A nanobody against an Acidiphilium pentapeptide repeat protein

The target is a pentapeptide repeat-containing protein from Acidiphilium, and the sequence used here may be just one domain of it. The site spans a helical stretch near the start of the chain and neighboring loops rich in acidic residues.

The target sequence is: MTLADVMAAMNDRRAISGEILRSIDWGDAVCEDAHFIDCQFPDTDFGAADFTGARFERCQFARCGFARTVLRDAGFEECRFTVPGDPPVGSRFAFADLRNARFRRCDWHRCGQ

The starting nanobody is: QVQLQESGGGLVQAGGSLRLSCAASGGSTSFAAMAWFRQAPGKAREFAAGISWSGRRIDYEDSVKGRFTISRDNAKNTMYLQMNSLKPEDTAVYYCAAARVLLRDLRVREERYDYWGKGTQVTVSS

Here is the predicted structure of the unmutated complex.
């Protein structure tokens, strides 16, 4: 699945479901109101992408970076985040825009355990 | 196969108005971004106006801001450019362009637009 496929789904108001999203260059892509269900994001740098209003349900984020990512009004529900070592959760989101972001029933794991 | 078809060009006196249309057909037409580019005689093609699928992101080249209005009707797969207060320097071939990916910067990146129309001539006489 490509970034263009993601945006086509967004434009059609379709959720992206059951995908493993590898090798996408998120760059400064605009993914407002995107909806991901049961997706996996292995080793993903979200960069300066704009996920304003996006929803992530039951997604897994393995070793992901959200630095400078726009997550305003984004929701994470029942998601799992796998991190290296014991950094504070906040350090994964350095310089991210988290205004009104919600994290509900999310789980945080350390890699290598 | 995606095709973009411009219409509405023509000859108009300075101060007049024209409305350009770009109809998209064939294949998937849920373009994340659409834009109008224009090419004056002897000049490089340049961005004039751009719009996202939702219409929430719109940008204009400075020389047309306040005179041109871009819009799109997604149910008809059509983009419009309302051109008011036309000037002789607006004389150009106007091209419709569409992109499958929306980035923050809508302007001055021809290579990011995947599909192009053949263009429609706009001529503004003094």
């Amino acid at each position: 699945m490509t970034l263009a496929d993601v945006m086509a789904a967004m434009n059609d108001r379709r959720a992206i479901s059951g995908e493993i999203l590898r090798s996408i260059d998120w760059g400064d892509a605009v993914c407002e109101d995107a909806h991901f269900i049961d997706c996996q994001f292995p080793d993903t740098d979200f960069g300066a992408a704009d996920f304003t209003g996006a929803r992530f349900e039951r997604c897994q984020f393995a070793r992901c970076g959200f630095a400078r990512t726009v997550l305003r009004d984004a929701g994470f529900e029942e998601c799992r985040f796998t991190v290296p070592g014991d950094p504070p959760v906040g350090s994964r989101f350095a310089f991210a825009d988290l205004r009104n972001a919600r994290f509900r029933r999310c789980d945080w794991h350390r890699c290598g355990q | 196969q995606v095709q973009l078809q411009e219409s509405g060009g023509g000859l108009v006196q300075a101060g007049g108005s024209l409305r350009l249309s770009c109809a998209a057909s064939g294949g998937s037409t849920s373009f994340a971004a659409m834009a109008w580019f224009r090419q004056a005689p002897g000049k490089a093609r340049e961005f004039a106006a751009g719009i996202s699928w939702s219409g929430r992101r719109i940008d204009y080249e400075d020389s047309v801001k306040g005179r041109f209005t871009i819009s799109r009707d997604n149910a008809k797969n059509t983009m419009y450019l309302q051109m008011n207060s036309l000037k002789p320097e607006d004389t150009a071939v106007y091209y419709c362009a569409a992109a499958r990916v929306l980035l923050r910067d809508l302007r001055v990146r021809e290579e990011r637009y995947d599909y192009w129309g053949k263009g429609t001539q706009v001529t503004v006489s003094s």

All structures and outcomes here are computed, not measured: each effect comes from comparing how a model rates the predicted interfaces. Residues are numbered sequentially along each chain, without an antibody numbering scheme.

On the target, the helical part offers L3, A4, M7, A8, N11 and D12, while the loops offer D25 through V30, E32, D33 and A48 through D50. The nanobody's CDR1 meets the helix, and its CDR2 and CDR3 reach both parts. Each trial makes one replacement in the current lead, which at first is the starting design.

What does L102Y do in the binder's CDR3? The calculation strongly disfavors it. L102 lies against the target's M7 and V30, and its backbone hydrogen-bonds to that of V30. With tyrosine the model cannot place the binder reliably, so there are no new contacts to read. A rigid, hydroxyl-bearing ring may fit poorly in this nonpolar spot.

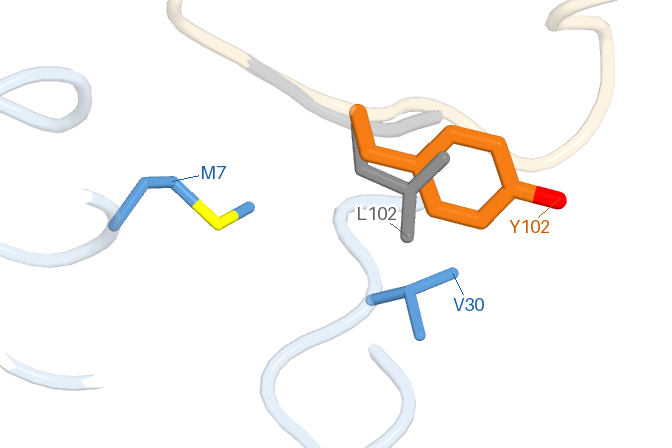
L102Y with target M7 and V30; in the close-ups, the old side chain is gray, the new one orange and the target's residues blue. Throughout, dashed lines are the polar contacts of just the one model drawn; the description keeps to bonds found in a majority of the models.

How does R104N, further along CDR3, fare? It is disfavored. R104 makes a backbone-to-backbone hydrogen bond with the target's D28, rests on D28, V30 and A48, and hydrogen-bonds to the A48 backbone. Asparagine keeps the D28 contacts but gives up the rest, apparently without enough in return.

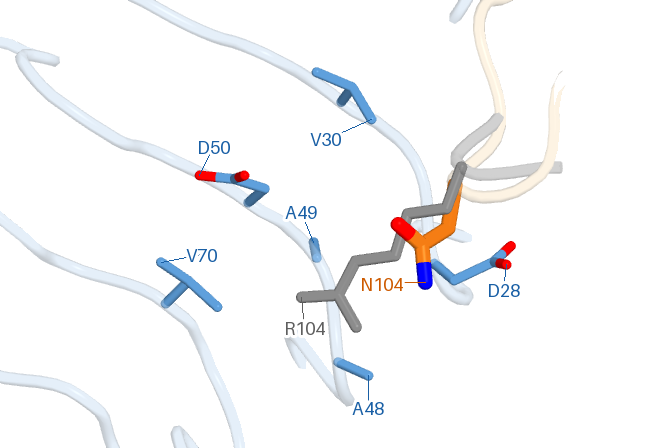
R104N with target D28, V30, A48, A49, D50 and V70.

What follows from L103I, between those positions? The calculation disfavors this replacement. Leucine touches the target's D28 and A29, whereas isoleucine touches only D28. The two are isomers, so the likely cause is shape: isoleucine branches next to the backbone and covers this loop differently.

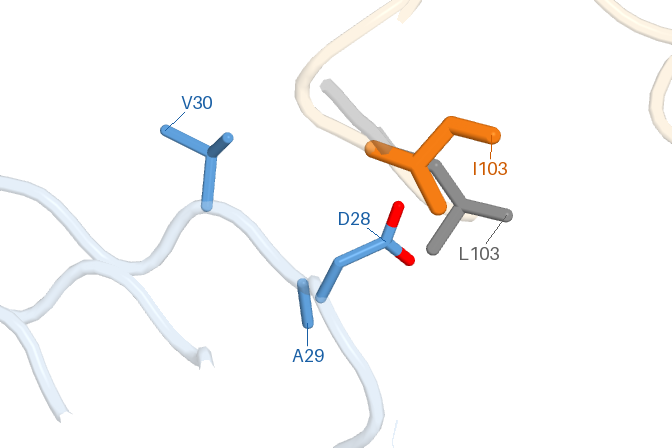
L103I with target D28, A29 and V30.

How is L102W received in CDR3? It is heavily disfavored. As with tyrosine, no trustworthy arrangement emerges to replace the one in which leucine bridges the target's M7 and V30. Together, the results suggest that this space suits an aliphatic side chain and cannot take a large aromatic one.

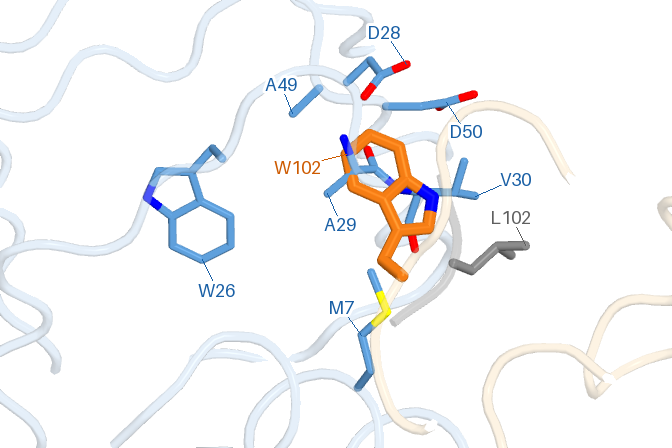
L102W laid onto the earlier design's pose, with target M7, W26, D28, A29, V30, A49 and D50.

What is the effect of W53H in CDR2? The calculation is essentially indifferent, and the current lead stays. Tryptophan lies against the target's N11 and hydrogen-bonds to its backbone. Histidine drops that bond but still presents a ring to N11, which suggests that the packing matters more than the bond.

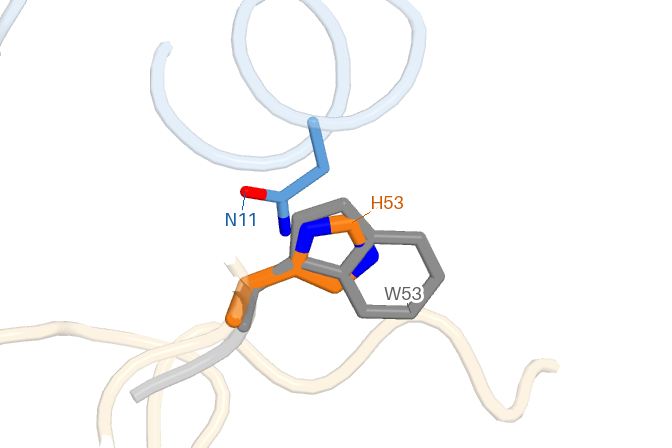
W53H with target N11.

Where does R57T, also in CDR2, leave the design? It leaves it disfavored relative to the current lead. Arginine lays its long chain on the target's V30 and forms salt bridges with E32 and D50. The short threonine only grazes E32. Packing and charge pairing disappear together, so this trial alone cannot say which loss matters.

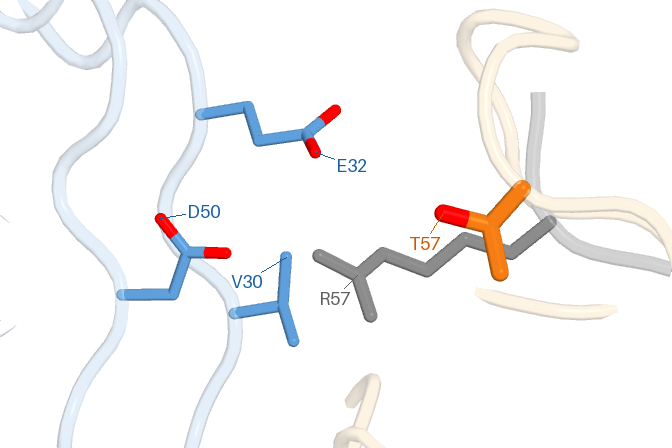
R57T with target V30, E32 and D50.

What happens with R104L in CDR3? The calculation disfavors it by a wide margin. Arginine's contacts with the target's D28, V30 and A48 give way to a complex too uncertain to interpret. Leucine's side chain cannot hydrogen-bond, and it is plausibly a poor neighbor for the target's acidic D28 and D50.

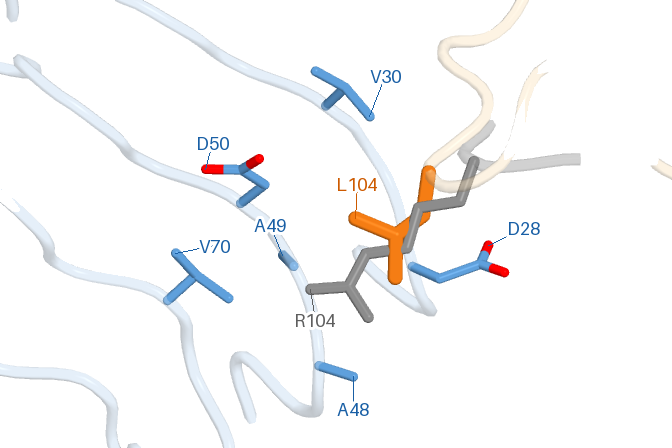
R104L with target D28, V30, A48, A49, D50 and V70.

How does the design respond to A32D in CDR1? This replacement is sharply disfavored. The binder's A32 sets its methyl group against the target's M7, while the aspartate variant has no dependable predicted position. Burying a carboxylate against methionine would be costly, although the added bulk could also contribute.

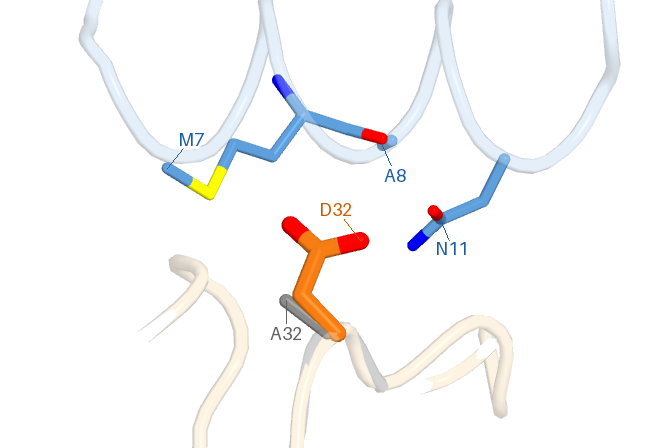
A32D laid onto the earlier design's pose, with target M7, A8 and N11.

What comes of W53S in CDR2? The calculation comes down strongly against it. Serine hydrogen-bonds to the target's N11, and the backbone of the binder's F31 gains a bond to N11 too, but tryptophan's packing and its bond to the N11 backbone are gone. Since histidine is tolerated, the likely requirement is a ring covering N11, for which new hydrogen bonds do not compensate.

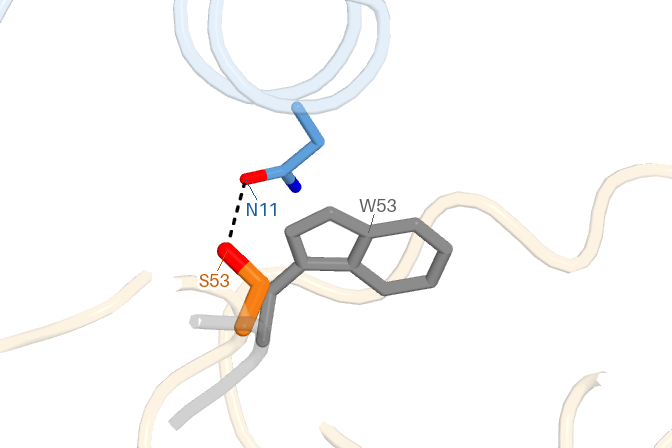
W53S with target N11.

How does V101L in CDR3 compare? It is disfavored by the calculation. Leucine touches the same target residues as valine, namely L3, A4 and M7, but the binder's A32 and L102 both lose their contact with M7. The longer side chain seems to keep its own place on the helix at its neighbors' expense.

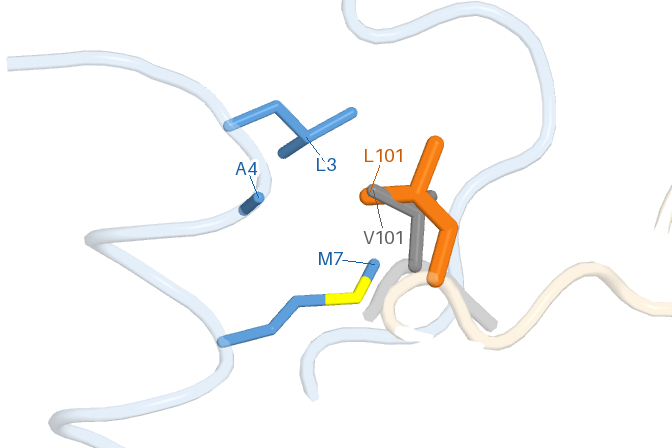
V101L with target L3, A4 and M7.

What does R104M bring to CDR3? It is very much disfavored. The model finds no convincing placement, so the fate of arginine's contacts with the target's D28, V30 and A48 cannot be followed. Methionine is long and flexible like arginine, yet fares like leucine, which points to a need for polarity here.

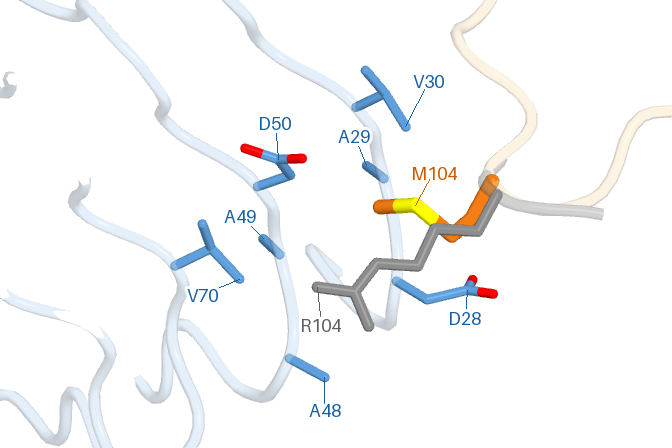
R104M laid onto the earlier design's pose, with target D28, A29, V30, A48, A49, D50 and V70.

How does L103R in CDR3 turn out? The calculation favors it, and the variant becomes the current lead. Leucine only rests on the target's D28 and A29. Arginine gives up A29 but stays against D28, forms a salt bridge with it and hydrogen-bonds to the W26 backbone. Elsewhere, the binder's R112 gains a salt bridge to D28 and its S30 a hydrogen bond to N11. A long, positive hydrogen-bond donor appears to suit this acidic loop better than either leucine or isoleucine.

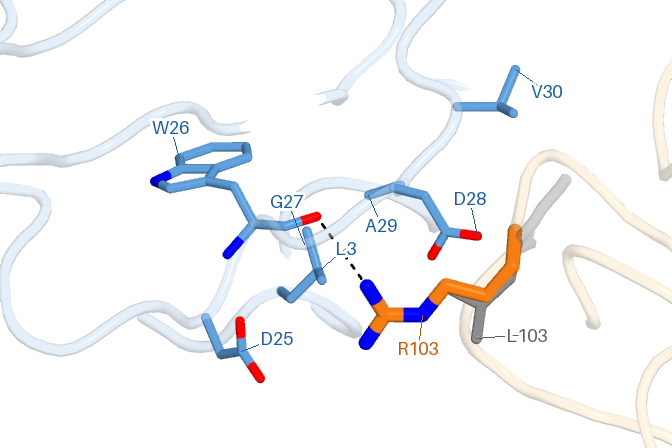
L103R with target L3, D25, W26, G27, D28, A29 and V30.

With R103 in place, what does S30N do in CDR1? It is favored and carried forward, so the current lead is now S30N/L103R. Serine hydrogen-bonds only to the target's N11. Asparagine holds N11 through its own backbone, lies against A8, and hydrogen-bonds to the A8 backbone and to D12. Its amide reaches further than a hydroxyl, which probably lets it engage more of the helix. In CDR3, V101 picks up packing on the target's M7 and R103 a bond to the D25 backbone, while R104 loses touch with V30.

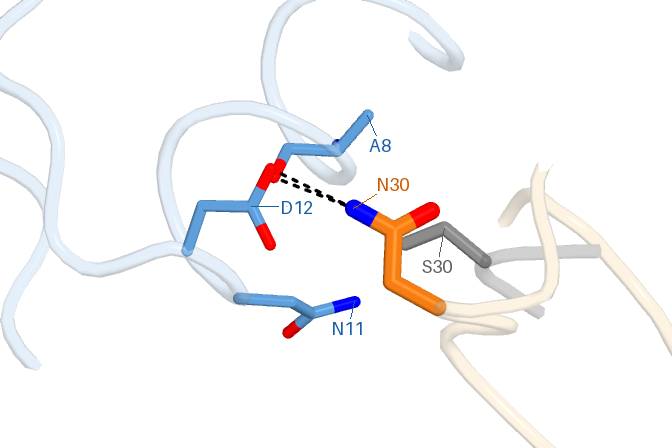
S30N with target A8, N11 and D12.

What about F31V, next door in CDR1? The calculation disfavors it. Phenylalanine and valine both merely brush the target's N11, so direct contact does not explain the result. The binder's N30 and W53, however, lose their hydrogen bonds to the backbones of A8 and N11, even as R104 gains packing on the target's V30 and D50. F31 may help hold its neighbors in position.

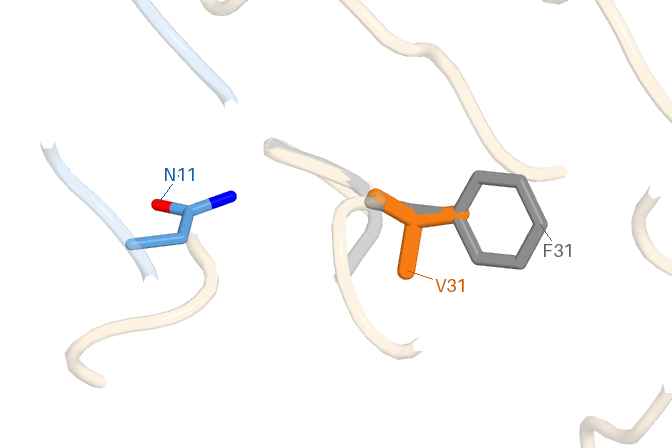
F31V with target N11.

How does R57M in CDR2 measure up? The calculation rates it about level with the current lead, which is retained. Methionine forfeits the salt bridges to the target's E32 and D50 but keeps the packing on V30, and the binder's R100 gains a salt bridge to the target's D5. Set beside threonine, this suggests that reaching V30 counts for more than charge, though the new bridge may offset some loss and threonine was tried in an earlier design.

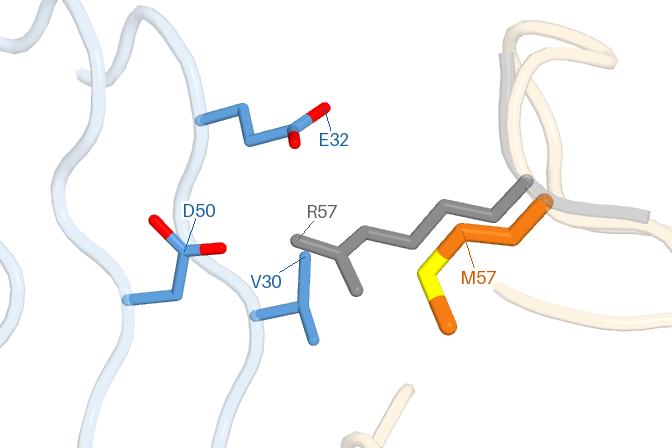
R57M with target V30, E32 and D50.

What results from R104S in CDR3? It is neither favored nor disfavored to any clear degree, and R104 stays. Serine loses arginine's contacts with the target's A48, but keeps the backbone pairing and packing with D28 and adds further hydrogen bonds to it. The binder's N30 gains packing on N11 and R103 a salt bridge to D25, while L102 comes away from M7. A firmer polar hold on D28 may supply the compensation that asparagine lacked, though serine also has the changed background of S30N/L103R.

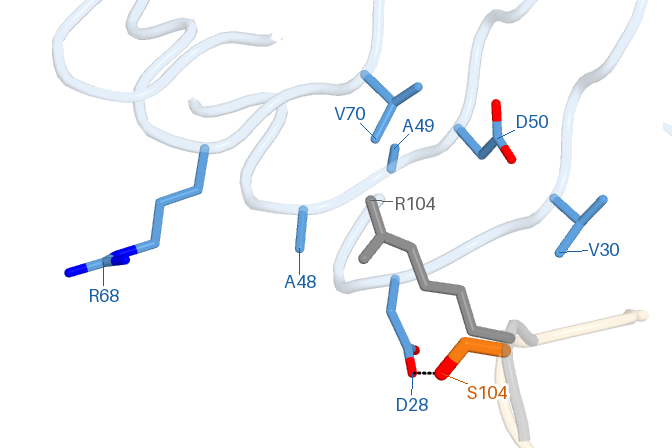
R104S with target D28, V30, A48, A49, D50, R68 and V70.

What does R57Y change in CDR2? By the calculation, very little, and it is not adopted. Tyrosine lies on the target's V30 and E32 and hydrogen-bonds to D50 in place of arginine's salt bridges. The binder's R103 gains a salt bridge to D25, but its D105 comes near the like-charged D28 and L102 loses contact with M7. Arginine, methionine and tyrosine all reach V30 and threonine does not, which supports reach as the shared requirement.

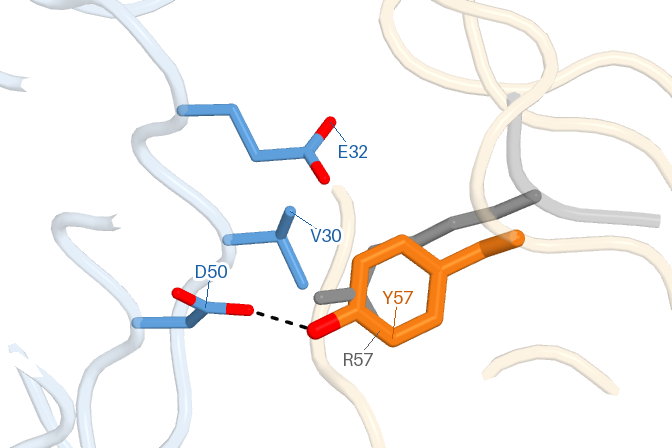
R57Y with target V30, E32 and D50.

The best design overall is S30N/L103R. The calculation favors it over the start, with moderate confidence in its predicted interface.

Its sequence is: QVQLQESGGGLVQAGGSLRLSCAASGGSTNFAAMAWFRQAPGKAREFAAGISWSGRRIDYEDSVKGRFTISRDNAKNTMYLQMNSLKPEDTAVYYCAAARVLRRDLRVREERYDYWGKGTQVTVSS

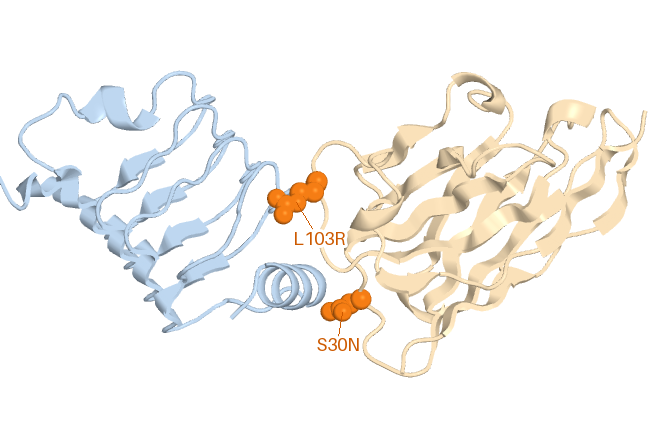
The whole final complex, with the target pale blue, the binder pale orange and the side chains that differ from the start as orange spheres.

The predictions favor a binder that fits closely around the target's M7 and V30 and offers polar partners on either side. The nonpolar center is carried by the binder's A32, V101 and L102, where modest aliphatic side chains are preferred to aspartate at 32, leucine at 101 or large aromatics at 102. Along the helix, the predictions favor asparagine at binder position 30 to engage A8, N11 and D12, phenylalanine over valine at 31, and a ring such as tryptophan or histidine, rather than serine, at 53 to cover N11.

At the acidic loops, they favor arginine at binder position 103, paired with the target's D28, over leucine or isoleucine. Position 104 does best with a polar residue that adds hydrogen bonds to its backbone pairing with D28, as arginine and serine do; asparagine falls short, and leucine and methionine are to be avoided. Position 57 appears to need a side chain long enough to lie on the target's V30, with a positive charge optional.